# Editing a minibinder against Acinetobacter factor H binding protein

Target, a factor H binding protein domain-containing protein from the Acinetobacter calcoaceticus/baumannii complex: MPNIGTATYVGKAFDITNNGILNYDINFTNRLGSGSITGLGNTISLEQGSISGTGITSTAKQLTNTGTYSLDFYGKKAEEIAGKVIFNGKDTVGFGGTRGEITK

Starting minibinder, 88 residues: SKKTFAEALFEVIVNSEPKLPSGLRLTFFKILQDFVKQVKNEKEFEEKWEDTVKELEKEGKEAGVDVDKEIEELEKALKKKIEEWKAQ

The site was a sheet surface including target Phe14, Tyr74, Lys84 and Gly94, bordered by loops carrying Ile16 and Asp91. The binder met it with its first two helices and their connecting loop. All structures and binding effects here were computed, and none was measured. Each step edited the baseline, meaning the best binder so far.

## Step 1: E7K+V14S

With E7K+V14S, predicted affinity fell far below the baseline. In helix 1, Glu7 had sat near the like-charged target Asp91, while Val14 lay against target Lys84, Thr92 and Gly94. The variant could not be placed reliably. Losing valine's nonpolar surface may have outweighed any electrostatic relief, but neither edit was tested alone.

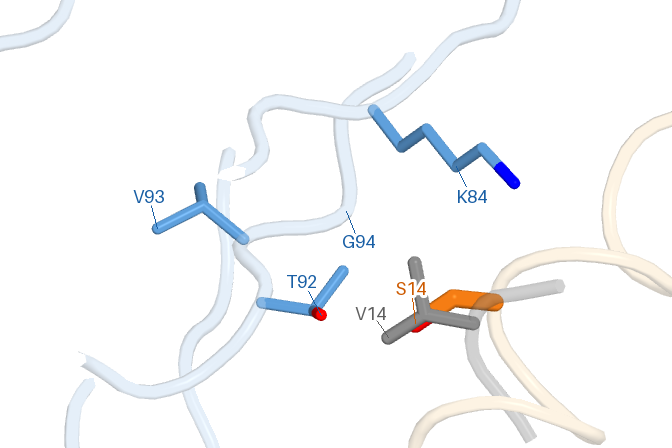
V14S near target Lys84, Thr92 and Gly94, with the old side chain gray, the new one orange and target residues blue. Dashes in these pictures mark polar contacts in a single prediction; the text goes by what most predictions agree on, which may be fewer bonds.

## Step 2: K30E

The K30E variant was predicted to bind much more strongly and became the baseline. Lys30, in helix 2, had rested against target Phe14. Glutamate kept that contact and added a salt bridge to target Lys12, so the charge reversal probably suited this positive spot. Binder Arg25 also gained a salt bridge to target Glu80.

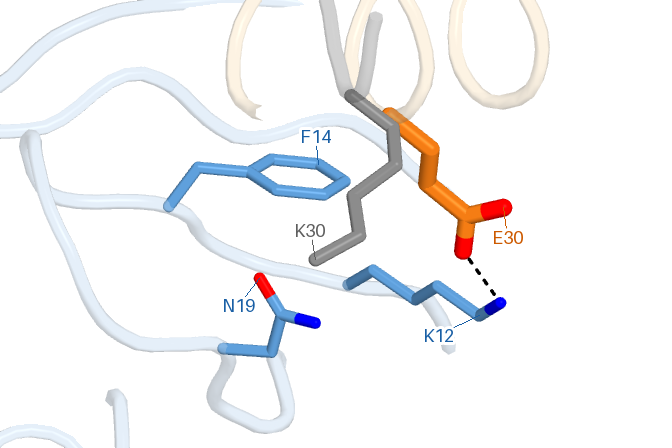
K30E with target Lys12, Phe14 and Asn19.

## Step 3: E7I+E17R

E7I+E17R was expected to weaken binding sharply. Glu7 had leaned on target Ile16, whereas isoleucine only grazed target Asp91. At position 17 in helix 1, arginine traded glutamate's hydrogen bond to the target Gly83 backbone for one to Tyr74 and a salt bridge to Asp72. Those plausible new bonds did not rescue the pair.

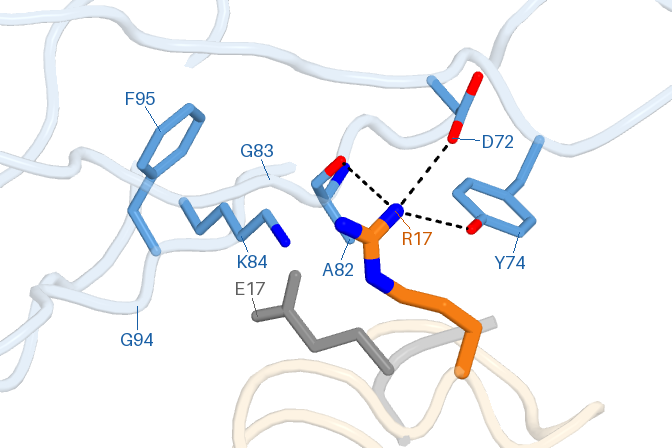
E17R with target Asp72, Tyr74, Ala82 and Gly83.

## Step 4: P18L+F28Y

Introducing P18L+F28Y lowered predicted affinity. Pro18, in helix 1, had brushed target Tyr74, but leucine made no lasting contact, and neither did either aromatic residue at position 28 in helix 2. Binder Glu17 and Glu30 lost their packing against target Ala82 and Phe14, respectively, suggesting an indirect effect.

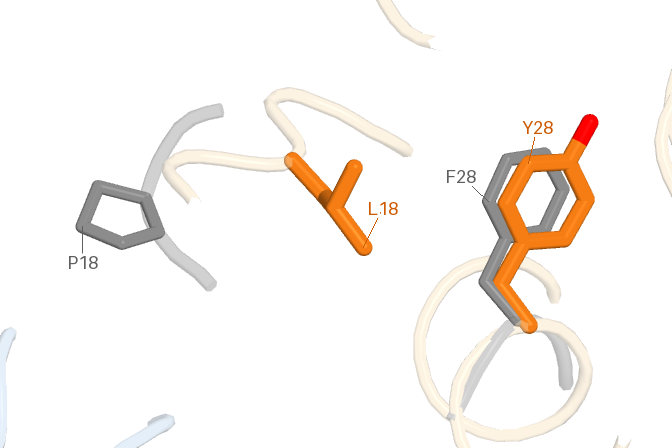
P18L+F28Y, with the old binder laid onto the new pose and no target residue near enough to draw.

## Step 5: E17R+P18E

When E17R+P18E was introduced, modelled binding improved, and both edits were carried forward. Arg17 lay on target Ala82 and Gly83, despite the nearby positive Lys84. Glu18 packed against target Tyr74, which proline had hardly reached, and binder Phe10 gained contacts with target Asp91, Thr92 and Val93. Set beside step 3, this showed that the outcome of E17R depended on its partner edit.

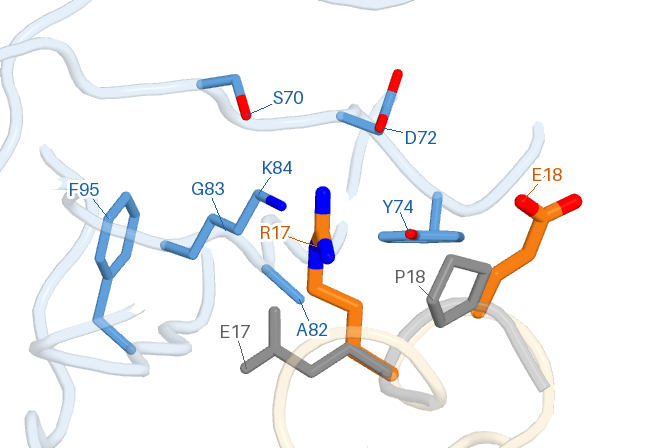
E17R+P18E with target Tyr74, Ala82, Gly83 and Lys84.

## Step 6: A6P

With A6P, predicted affinity roughly matched the baseline, which kept Ala6. Both residues touched target Ile16, and binder Lys37 picked up a contact there too. Proline was probably tolerated because it sat near the start of helix 1, where a missing amide hydrogen matters less.

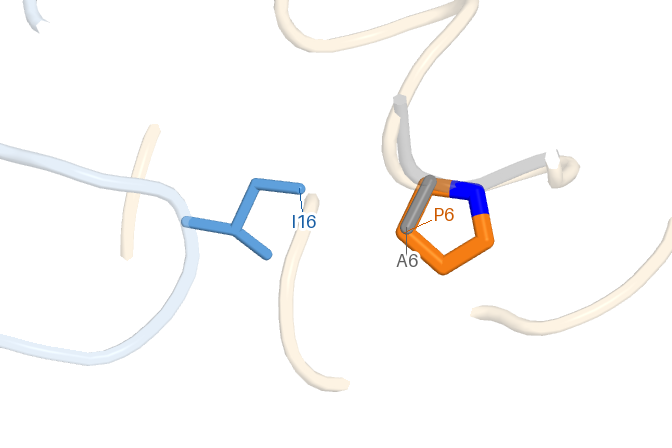
A6P beside target Ile16.

## Step 7: N15D

The N15D variant was predicted to bind less strongly. Asn15, in helix 1, had hydrogen-bonded to both target Lys84 and Asp91. Aspartate formed a salt bridge with the lysine but brought negative charge beside Asp91, which binder Phe10 and Val14 no longer touched. A neutral amide seemed better suited to lie between opposite charges.

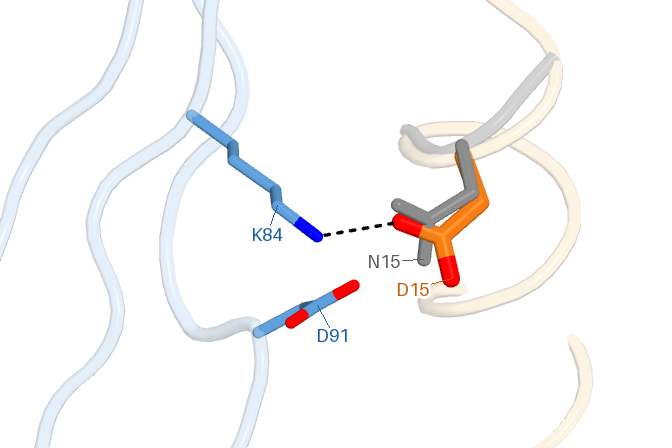
N15D with target Lys84 and Asp91.

## Step 8: E11Q+E30D

E11Q+E30D was expected to reduce affinity greatly. Gln11, in helix 1, rested on target Asp91 without glutamate's like charge. Asp30 kept the salt bridge to target Lys12 but, being one methylene shorter, lost Phe14. Binder Glu7 also lost a salt bridge to target Lys90. Reach at position 30 may have mattered, though it was not isolated.

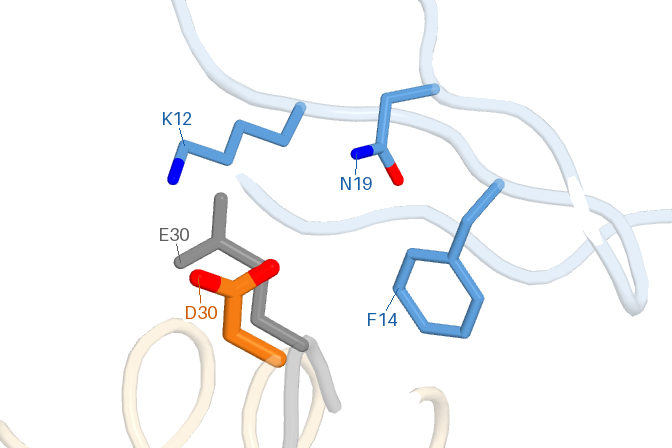
E30D with target Lys12, Phe14 and Asn19.

## Step 9: A6L+E11D

Introducing A6L+E11D caused a large drop in predicted affinity. Leu6 still touched target Ile16, and Asp11 still placed negative charge near target Asp91. The pose shifted, however, separating binder Phe10 from target Asp91 and binder Gln33 from target Ile16. Leucine's bulk or aspartate's poorer helix-forming tendency could have been responsible.

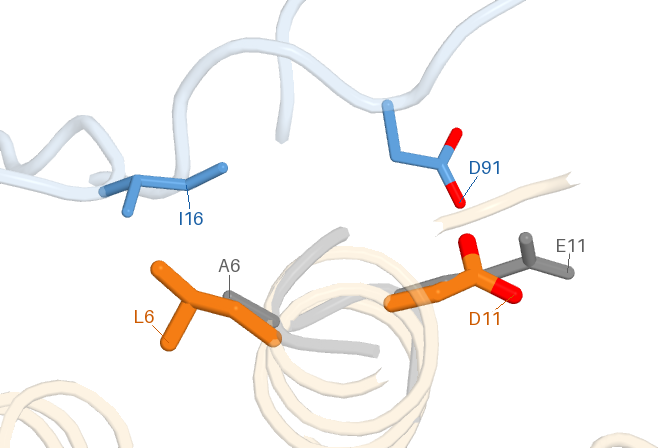
A6L+E11D with target Ile16 and Asp91.

## Step 10: L26Y

When L26Y was introduced, modelled binding declined steeply. Leu26, in helix 2, had lain against target Phe14 and Gly96. Tyrosine kept Gly96 and hydrogen-bonded to the target Gly97 backbone, but left Phe14. The new bond apparently could not replace leucine's hydrophobic fit against the ring.

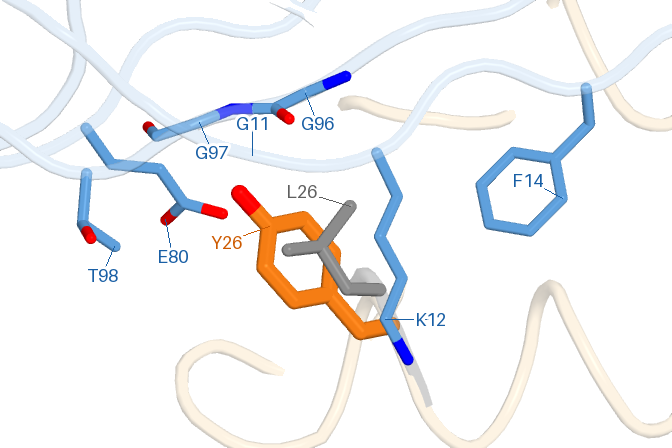
L26Y with target Phe14, Gly96 and Gly97.

## Step 11: A8L

With A8L, predicted affinity decreased. Neither residue at this helix 1 position made a persistent target contact. Binder Phe10 and Val14 lost their packing on target Asp91, but the contacts did not explain why.

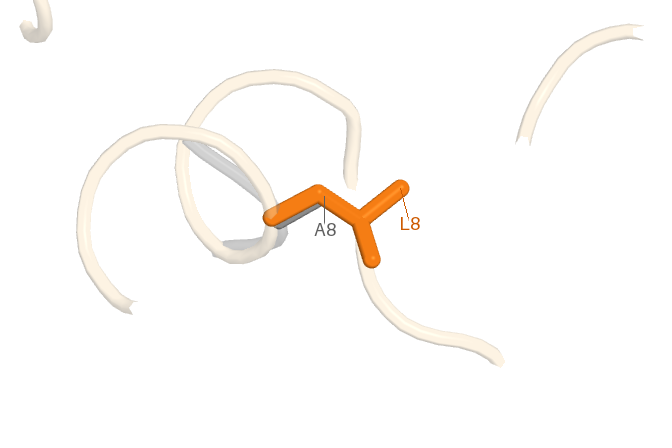
A8L, with no target residue near enough to draw.

## Step 12: F10H+R25F

The F10H+R25F variant was predicted to bind far less strongly. In helix 1, the more polar His10 hydrogen-bonded to the target Thr92 backbone and reached Phe14, but gave up phenylalanine's contacts with Asp91 and Val93. In helix 2, Phe25 lay on target Glu80, Ala82 and Gly96, without arginine's Glu80 salt bridge or Tyr74 contact. Either exchange could have been costly.

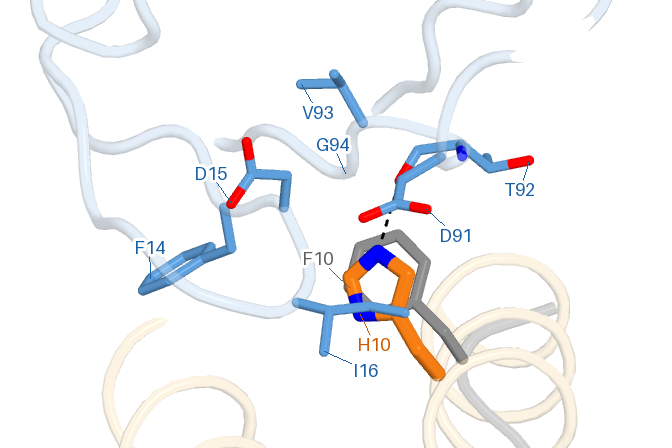
F10H with target Phe14, Asp15, Ile16 and Thr92.

## Step 13: R17H+L26D

R17H+L26D was expected to lower affinity. His17 kept target Ala82 but lost arginine's contact with Gly83. Asp26 touched target Lys12 in place of Phe14 and Gly96, which leucine had covered. Giving up that nonpolar packing plausibly contributed, although the two effects could not be separated.

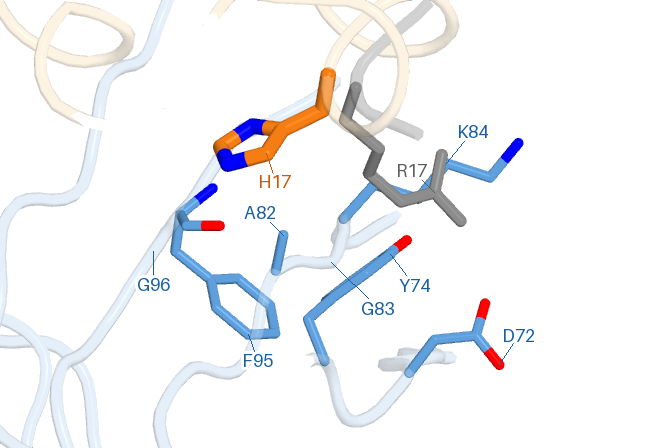
R17H with target Ala82, Gly83 and Lys84.

## Step 14: V14Q+E18R

Introducing V14Q+E18R reduced predicted affinity. Val14 had touched target Lys84, Asp91 and Gly94, while the longer, polar glutamine kept only Lys84. Arg18 merely skimmed target Asp72 and Tyr74, where glutamate had rested on the tyrosine. Both positions thus fitted more loosely, a possible reason for the decline.

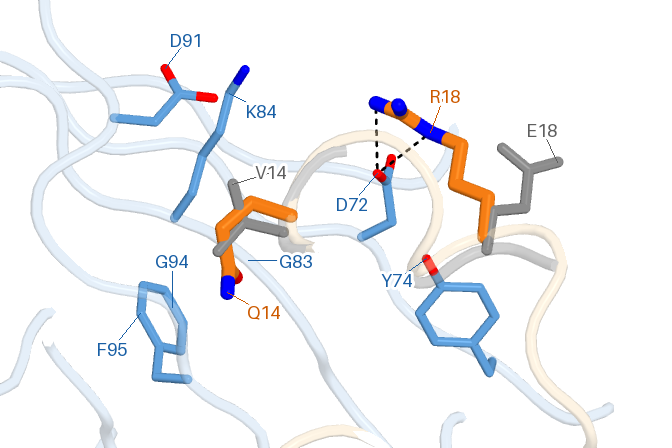
V14Q+E18R with target Asp72, Tyr74, Lys84 and Gly94.

## Step 15: F10M+Q33Y

When F10M+Q33Y was introduced, modelled binding improved, making this the baseline. Met10 touched only target Ile16 and Thr92, less than phenylalanine had. In helix 2, Gln33 had hydrogen-bonded to target Asn19 and the backbone of Asp15 and Asn18. Tyr33 instead lay across target Phe14, Asp15, Thr92 and Gly94, hydrogen-bonding to the backbone of the last two. Flexible methionine may have made room for the ring, so the gain belonged to the pair.

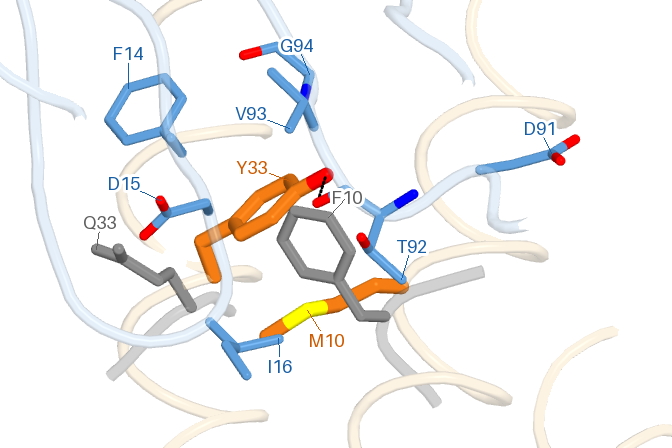
F10M+Q33Y with target Phe14, Ile16, Thr92 and Gly94.

## Step 16: R17S

With R17S, predicted affinity fell below the baseline. By now Arg17 formed a salt bridge to target Asp72 and a hydrogen bond to Ser70, besides covering Ala82 and Gly83. Serine touched only target Tyr74, and binder Tyr33 lost its bond to the target Thr92 backbone. This single edit suggested that arginine's reach and charge were useful in this background.

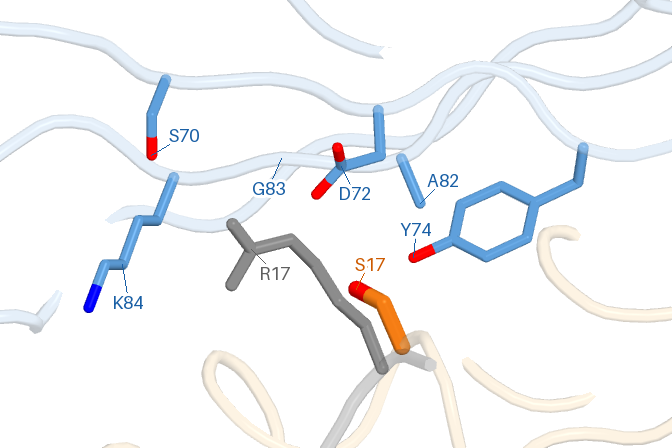
R17S with target Ser70, Asp72, Tyr74 and Ala82.

## Step 17: L26S+Y33L

The L26S+Y33L variant was predicted to bind much more weakly. Ser26 kept target Gly96 but lost leucine's contacts with Lys12 and Phe14. Leu33 retained only target Phe14 and, lacking a hydroxyl, could not reproduce tyrosine's hydrogen bonds. Together, the smaller side chains probably left too much of the sheet uncovered.

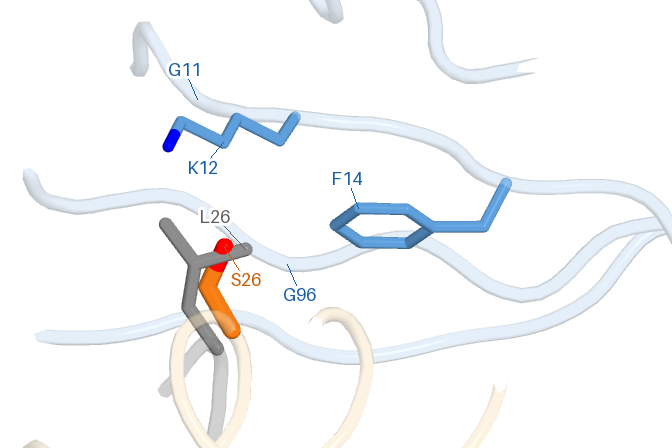
L26S with target Lys12, Phe14 and Gly96.

## Step 18: M10K+R25L

M10K+R25L was expected to cut affinity severely, and modelling gave no dependable complex. Lysine introduced a charge where Met10 had lain against target Ile16 and Thr92. Leucine could not form the salt bridge that Arg25 had made with target Glu80. Either might have unsettled the interface.

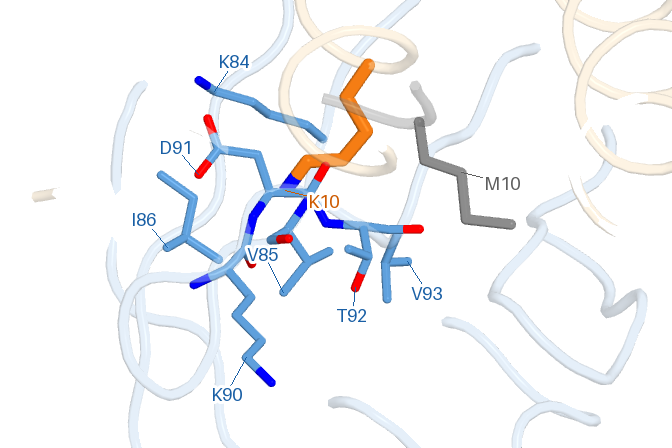
M10K, laid onto the earlier design's pose, with target Lys90, Asp91 and Thr92.

## Step 19: G23W+L26W

Introducing G23W+L26W lowered predicted affinity drastically, leaving no trustworthy pose. Gly23, in the binder's connecting loop, had hydrogen-bonded through its backbone to target Glu80, and Leu26 had fitted against target Lys12, Phe14 and Gly96. Two bulky indole rings may have crowded this close approach or distorted the loop.

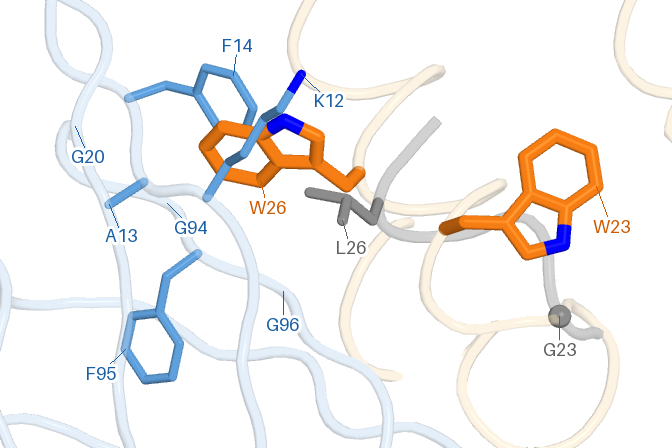
G23W+L26W, laid onto the earlier design's pose, with target Lys12, Phe14 and Gly96.

## The resulting design: F10M+E17R+P18E+K30E+Q33Y

The best design came from step 15. It had a confidently modelled interface and was predicted to bind far better than the start.

Final sequence: SKKTFAEALMEVIVNSREKLPSGLRLTFFEILYDFVKQVKNEKEFEEKWEDTVKELEKEGKEAGVDVDKEIEELEKALKKKIEEWKAQ

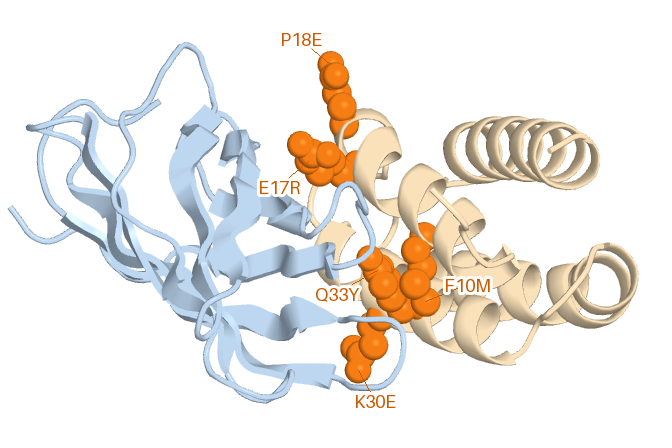
The final complex, with the target pale blue, the binder pale orange and side chains that differ from the start as orange spheres.

## What this target wants from a binder

The predictions favored nonpolar cover over target Phe14 and the glycines at 94 and 96, supplied by binder Leu26, Phe29 and Tyr33. Tyr33 also bonded to the target backbone and arrived together with Met10, which covered target Ile16 and Thr92. Binder Val14 provided compact packing beside target Lys84.

Around this core, they favored long, complementary charges: binder Glu30 for target Lys12, Arg17 for target Asp72 and, less directly supported, Arg25 for target Glu80 and Glu7 for target Lys90. Neutral Asn15 suited the space between target Lys84 and Asp91. Glu18 was carried along but ended without a steady contact.

The predictions disfavored aspartate at binder position 15, serine at 17, leucine at 8 and tyrosine at 26. Every other replacement of Leu26, and every replacement of Glu7, Glu11, Val14 or Arg25, also lost ground, though only in paired edits. A new hydrogen bond or salt bridge was a poor guide when it came at the cost of existing packing.